Side-chain substitutions in a minibinder against a MarR-type protein

The starting design is a helical minibinder of 78 residues. It rests its third and fourth helices, and the loop between them, against a bacterial HTH marR-type domain-containing protein. All structures and outcomes here are computed predictions, and real binding may differ.

Target sequence: MDYVAEGPFKSISILYRKSHIWLNNNCASYDLSAAQAVVILIICDYRSLTQDDITKRLSLDKSVIAKTVNKLEERGYLVRTTNAKDKRTYDISPTEKAWEIYPFIKEQVEACFQRMTHTMTDQEREEFRRLLQLAAEASIALDEE

Starting design: MTIAEQIDAAGEADDAELFRTLAQRFGADVLRRRAAGTTTEEEKEEDKETLDVLEEFAFDTTNNEIFEAAYDIIFLLL

In silico complex, binder last:
Amino acid sequence: MDYVAEGPFKSISILYRKSHIWLNNNCASYDLSAAQAVVILIICDYRSLTQDDITKRLSLDKSVIAKTVNKLEERGYLVRTTNAKDKRTYDISPTEKAWEIYPFIKEQVEACFQRMTHTMTDQEREEFRRLLQLAAEASIALDEE
Amino acid sequence: MTIAEQIDAAGEADDAELFRTLAQRFGADVLRRRAAGTTTEEEKEEDKETLDVLEEFAFDTTNNEIFEAAYDIIFLLL
């Protein structure tokens, strides 16, 4: 009989589930899902990405990402332009509409993090932020190998 | 309609009760087939299509009841 692993996997699942629900609730005033907000955040942070870049960073199926990107394009948050190196590929860039909402999204993501770490000291919270980012970046890098 | 198409339609209609019912039925069916060792290659492809639909709604929905219903089955099936 196999069990779901204790410890970090359970903790990660709880954090994801709770943060996703919270972000959905708090981004609803702009009629944005948590996922749409995160995609806007990513395209603003990086300024220009391919759809494959977004797929890699979120570790989700290409068709799932494509649907969300299409919704955001239709709503005016992003534009596609033909990639100079491969015309079958598009660069995705934020519009002014995305830049206008970007500070709000950053605020909501930070508020979400503050809620999940509310029992930690400031020093513990800062270290947790650093270690989470380190682990996520390492995980993405493993897929490249 | 396939189960994937039914789940997709329920999610697009924002019908969380129907979505949850269909997702739970799918999850139970997969577990039953795994326990019996009877999953065909065609069923593997169909299960993948259904999981892709569930993953879509576990990612991009504003309805937290639909999110939870999809996420629960994805997690159940690993």
């Amino acid at each position: 009989m196999d069990y779901v692993a204790e410890g970090p996997f359970k903790s990660i699942s709880i954090l994801y589930r709770k943060s996703h629900i919270w972000l959905n609730n708090n981004c609803a005033s702009y009629d944005l899902s948590a996922a749409q907000a995160v995609v806007i955040l990513i395209i603003c942070d990086y300024r220009s990405l391919t759809q494959d870049d977004i797929t890699k960073r979120l570790s989700l199926d290409k068709s799932v990402i494509a649907k969300t990107v299409n919704k955001l394009e239709e709503r005016g948050y992003l534009v596609r332009t033909t990639n100079a190196k491969d015309k079958r590929t598009y660069d995705i860039s934020p519009t002014e509409k995305a830049w206008e909402i970007y500070p709000f999204i950053k605020e909501q993501v930070e508020a979400c993090f503050q809620r999940m770490t509310h029992t930690m000291t400031d020093q513990e919270r800062e270290e947790f932020r650093r270690l989470l980012q380190l682990a996520a970046e390492a995980s993405i890098a493993l897929d490249e190998e | 309609m396939t189960i994937a198409e039914q789940i997709d339609a329920a999610g697009e209609a924002d019908d969380a009760e129907l979505f949850r019912t269909l997702a739970q039925r799918f999850g139970a069916d997969v577990l039953r087939r795994r326990a019996a060792g009877t999953t065909t290659e065609e069923e593997k492809e169909e299960d993948k299509e259904t999981l892709d639909v569930l993953e879509e709604f576990a990612f991009d929905t504003t309805n937290n009841e639909i999110f939870e219903a999809a996420y629960d089955i994805i997690f159940l099936l690993l």

On binder helix 3, Phe59 nestles among target Ala35, Leu58, Leu60, Val64, Ile65 and Thr68. The loop passes target Ser33, and helix 4 follows a target helix from Ser13 to Asn25. Each trial makes one substitution in the current lead, initially this design, and only a substitution that ranks better is carried forward.

1. What does F67W do to helix 4, where Phe67 lies against target Tyr16, Arg17, His20 and Ile21? Result: The variant ranks worse. It has no reliable predicted placement on the target, which suggests that the larger ring fits this site poorly.

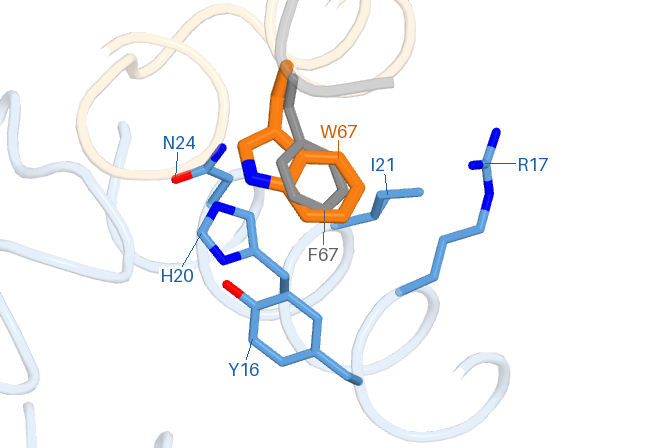
F67W, with the old side chain in gray, the new in orange, and target Tyr16, Arg17, His20, Ile21 and Asn24 in blue. Only one of the repeated predictions is pictured each time, with dashes for its possible hydrogen bonds; some don't hold up in repeat predictions, and the text doesn't count them.

2. Does L78A matter at the binder's tip, where Leu78 has no lasting contact with the target? Result: Computed binding is about the same. Alanine finds no partner either, so trimming this side chain probably costs little.

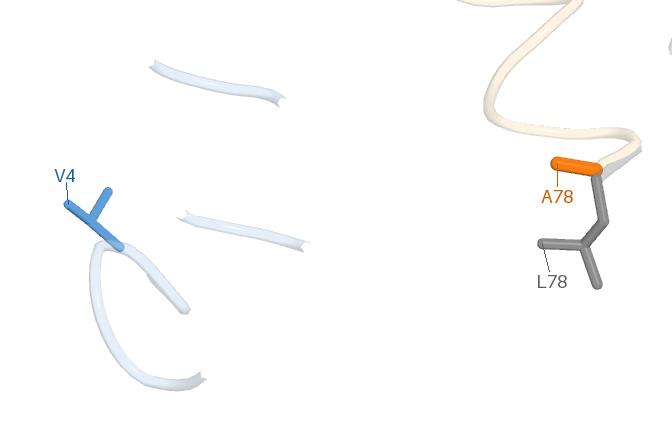
L78A, shown with target Val4.

3. How does E55M fare on helix 3, where Glu55 leans on target Leu60? Result: The ranking hardly moves. Methionine makes no consistent contact, so a hydrophobic neighbor is apparently not enough to hold it in place.

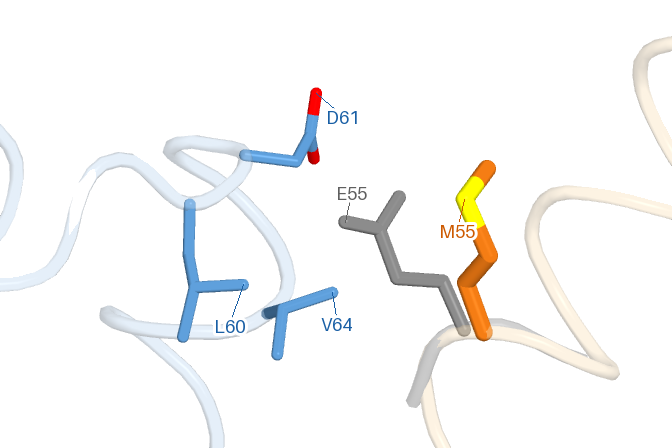
E55M beside target Leu60, Asp61 and Val64.

4. What about N64W? On helix 4, Asn64 touches target Ile21 and hydrogen bonds to its backbone, as well as to target Asn24 and Asn25. Result: Computed binding goes down sharply. No convincing complex is predicted, probably because the bulky ring cannot reproduce the small amide's hydrogen bonds.

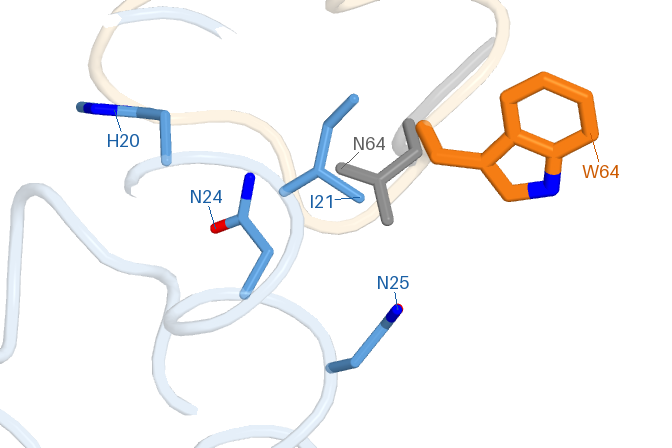
N64W with target His20, Ile21, Asn24 and Asn25.

5. What follows from F75E, farther along helix 4, where Phe75 only grazes target Ser13? Result: This design ranks better and becomes the current lead. Glu75 forms a salt bridge with target Arg17 and takes over from binder Tyr71 in hydrogen bonding to Ser13. A carboxylate seems to suit this polar, positively charged spot better than a phenyl ring.

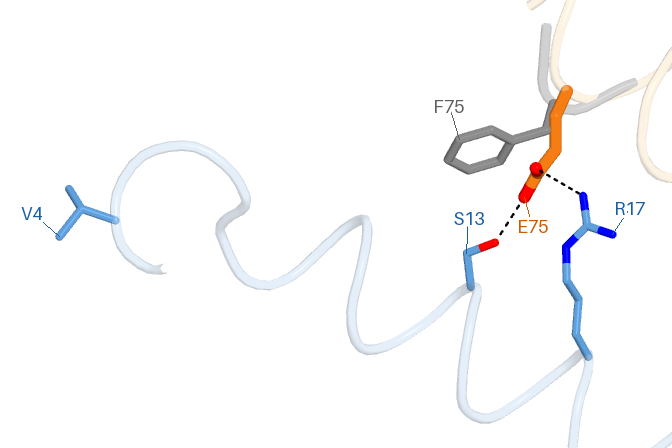
F75E near target Val4, Ser13 and Arg17.

6. Does E55Q make a difference, with binder Glu55 now just brushing target Leu60, Asp61 and Val64? Result: It ranks level with the current lead. Gln55 skims Asp61 and Val64, and with so little contact the charge appears unimportant.

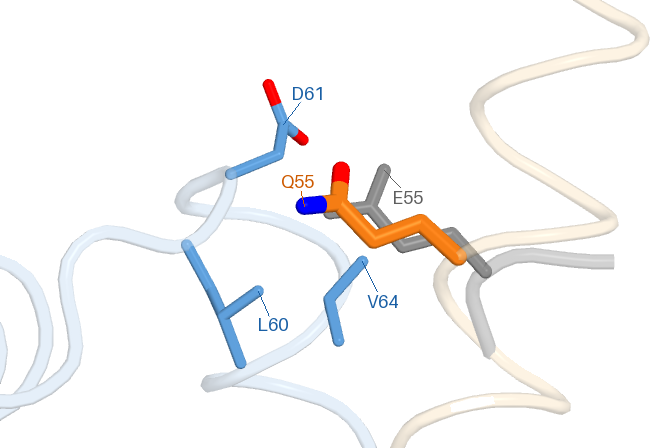
E55Q beside target Leu60, Asp61 and Val64.

7. What happens with N64I, which puts a similarly sized hydrocarbon where binder Asn64 hydrogen bonds to target Ile21, Asn24 and Asn25? Result: The design ranks far worse. Its position on the target becomes uncertain. Isoleucine's side chain cannot hydrogen bond, so bulk alone is unlikely to explain this site's sensitivity.

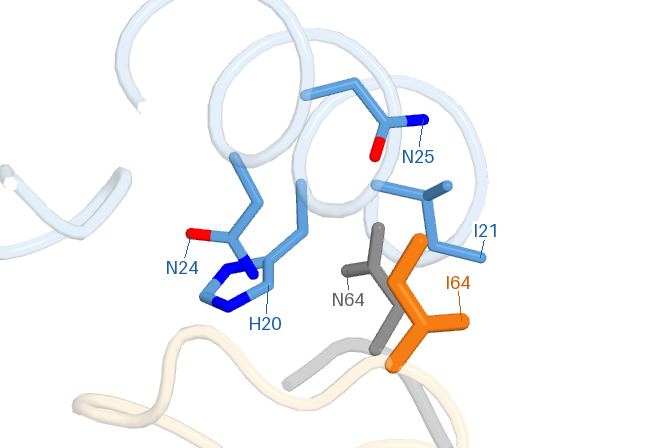
N64I with target His20, Ile21, Asn24 and Asn25.

8. How does the loop respond to D60S? Binder Asp60 hydrogen bonds to target Ser33, Gln36 and Thr68 and forms a salt bridge with target Lys71. Result: Computed binding holds roughly steady. Serine makes only glancing contact with target Ser33 and Ala35, and the contacts do not explain why the loss is tolerated.

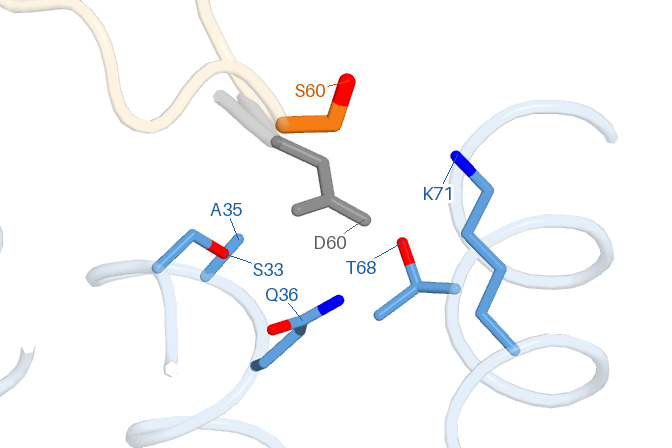
D60S among target Ser33, Ala35, Gln36, Thr68 and Lys71.

9. And T61H, where the loop's Thr61 hydrogen bonds through its backbone to target Asn24? Result: There is no clear change in rank. Histidine keeps that bond, which presumably depends little on the side chain.

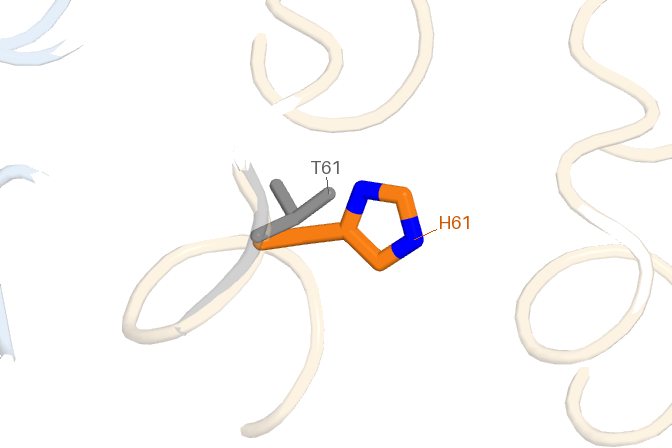
T61H, with no target residue close enough to be drawn.

10. What does N64Q do? It lengthens by one carbon the binder amide that hydrogen bonds to target Ile21, Asn24 and Asn25. Result: Computed binding goes down steeply. As with tryptophan and isoleucine, no dependable complex emerges. The site seems to need both asparagine's chemistry and its exact reach.

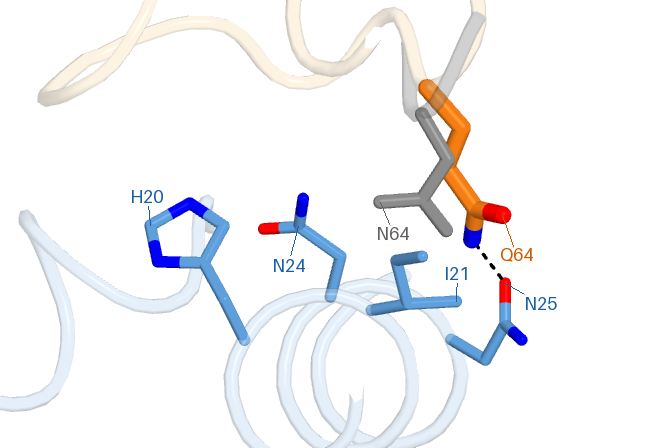
N64Q with target His20, Ile21, Asn24 and Asn25.

11. How does Y71K play out on helix 4, where Tyr71 rests on target Tyr16 and Arg17? Result: The two designs rank about equally. Lysine touches the same residues, its long carbon chain perhaps standing in for the ring. Binder Asn64 loses its bond to the target Ile21 backbone at no evident cost.

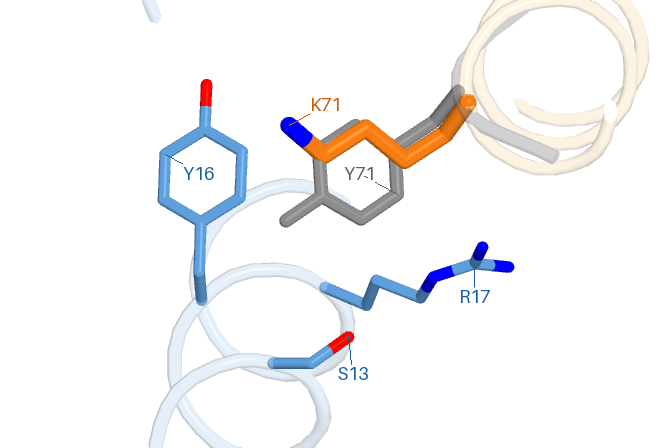
Y71K alongside target Ser13, Tyr16 and Arg17.

12. What if Y71W instead enlarges the binder ring that meets target Tyr16 and Arg17? Result: It ranks worse. Tryptophan keeps both neighbors, and the backbone of binder Phe59 gains a hydrogen bond to target His20. However, binder Asn64 loses its bond to the target Ile21 backbone and its packing against target Asn24. The broad, rigid ring may shift how the helix sits.

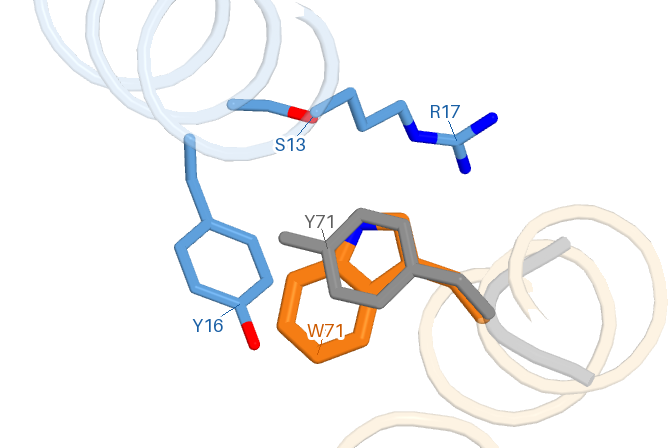
Y71W alongside target Ser13, Tyr16 and Arg17.

13. What comes of T62M in the loop, where Thr62 touches target Ser33? Result: Computed binding goes up, making this the current lead. Met62 stretches across target Ala28, Asp31, Leu32 and Ser33, and that wider coverage is the likely reason. Binder Asn64 loses the same contacts as in trial 12, so those losses alone probably do not explain the earlier drop.

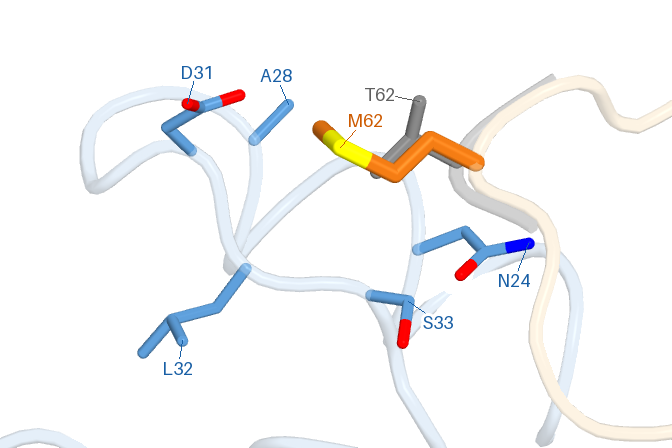
T62M near target Asn24, Ala28, Asp31, Leu32 and Ser33.

14. Does M62K change things by adding a charge where binder Met62 covers target Ala28, Asp31, Leu32 and Ser33? Result: The rank is much the same, and methionine stays. Lysine loses Ala28 but forms a salt bridge with Asp31 and hydrogen bonds to its backbone. Repulsion from nearby target Arg75 may offset those gains.

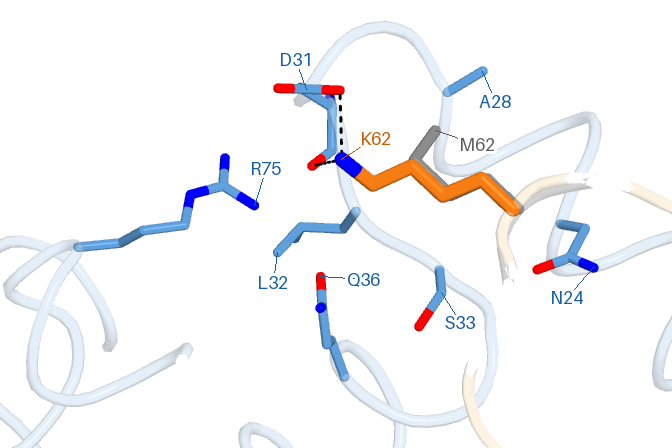
M62K with target Ala28, Asp31, Leu32, Ser33 and Arg75.

15. What is the effect of E75P, given that binder Glu75 engages target Ser13 and Arg17? Result: Computed binding goes down. Proline keeps neither contact, and binder Leu78 parts from target Phe9, although binder Tyr71 regains its bond to Ser13. The missing salt bridge is a likely cause, and proline may also distort the helix.

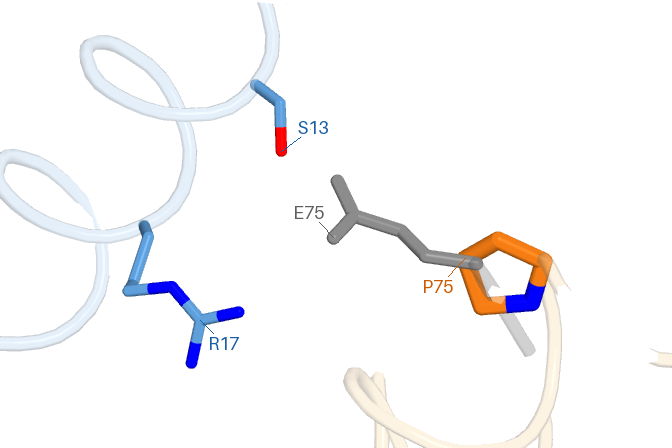
E75P near target Ser13 and Arg17.

16. How does Y71M compare, with a flexible chain replacing the binder ring against target Tyr16 and Arg17? Result: It is roughly a tie. Methionine lies against Tyr16 while its backbone hydrogen bonds to Arg17. As with lysine, an aromatic ring seems unnecessary here.

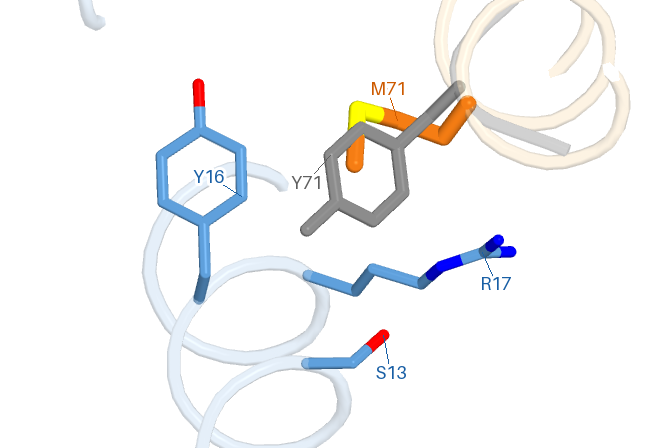
Y71M alongside target Ser13, Tyr16 and Arg17.

17. What does D52I bring to helix 3, where Asp52 has no stable target contact in the current lead? Result: The variant ranks better and is carried forward. Ile52 settles against target Asp61. The added packing may help, as may removing a negative charge that lay near Asp61 in the starting design.

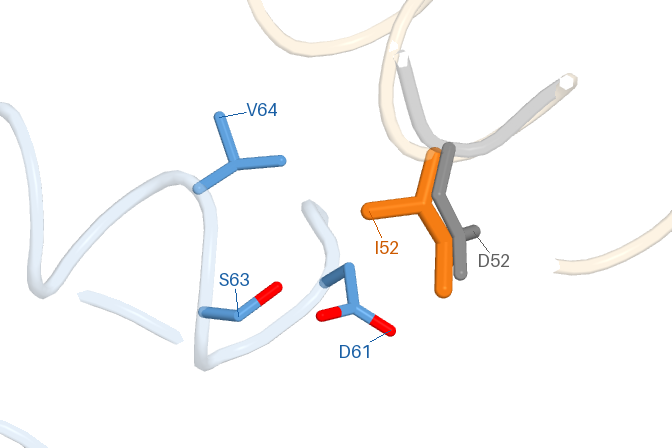
D52I beside target Asp61, Ser63 and Val64.

18. What happens with E56Y on helix 3, where Glu56 lies against target Lys67 and forms a salt bridge with it? Result: Computed binding goes up, and the substitution is kept. Tyr56 contacts target Val64 and Lys67 and hydrogen bonds to target Lys71. Elsewhere, the backbone of binder Ala58 gains a hydrogen bond to target Tyr16, and binder Glu68 pairs with target Arg17. A broad ring with a polar tip plausibly offers more than the lost salt bridge.

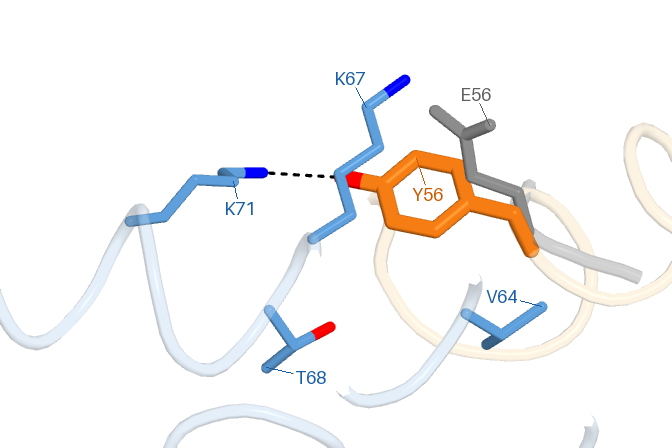
E56Y with target Val64, Lys67, Thr68 and Lys71.

The best design overall carries D52I, E56Y, T62M and F75E. It ranks far better than the start, and its interface is predicted with confidence.

Final design: MTIAEQIDAAGEADDAELFRTLAQRFGADVLRRRAAGTTTEEEKEEDKETLIVLEYFAFDTMNNEIFEAAYDIIELLL

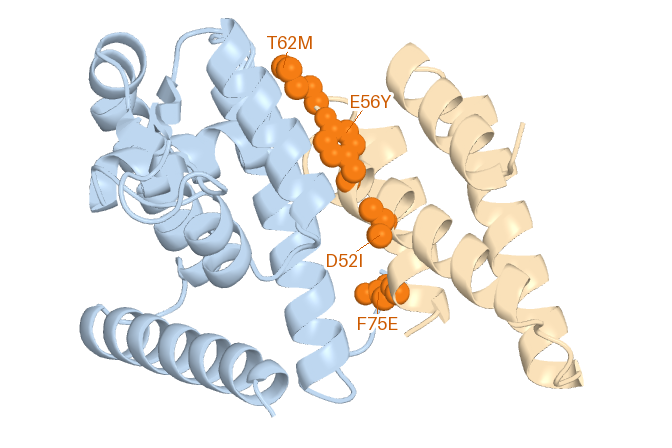
The final complex, with the target in pale blue, the binder in pale orange, and side chains that differ from the start as orange spheres.

So what does this target want from a binder? On helix 4, the predictions favor asparagine at 64 for its hydrogen bonds, phenylalanine over tryptophan at 67, and glutamate at 75, which joins binder Glu68 and Asp72 around target Arg17. In the loop they favor a long side chain at 62, either methionine or lysine. On helix 3 they prefer isoleucine at 52 and tyrosine at 56 to the original acids. Binder Phe59 fills a largely hydrophobic patch and looks central, though no trial tests it.

Binder positions 55, 60, 61 and 78 tolerate the substitutions tried, and 71 accepts lysine or methionine. The predictions argue against tryptophan at 67 or 71, proline at 75 and, most strongly, replacing Asn64, even with glutamine.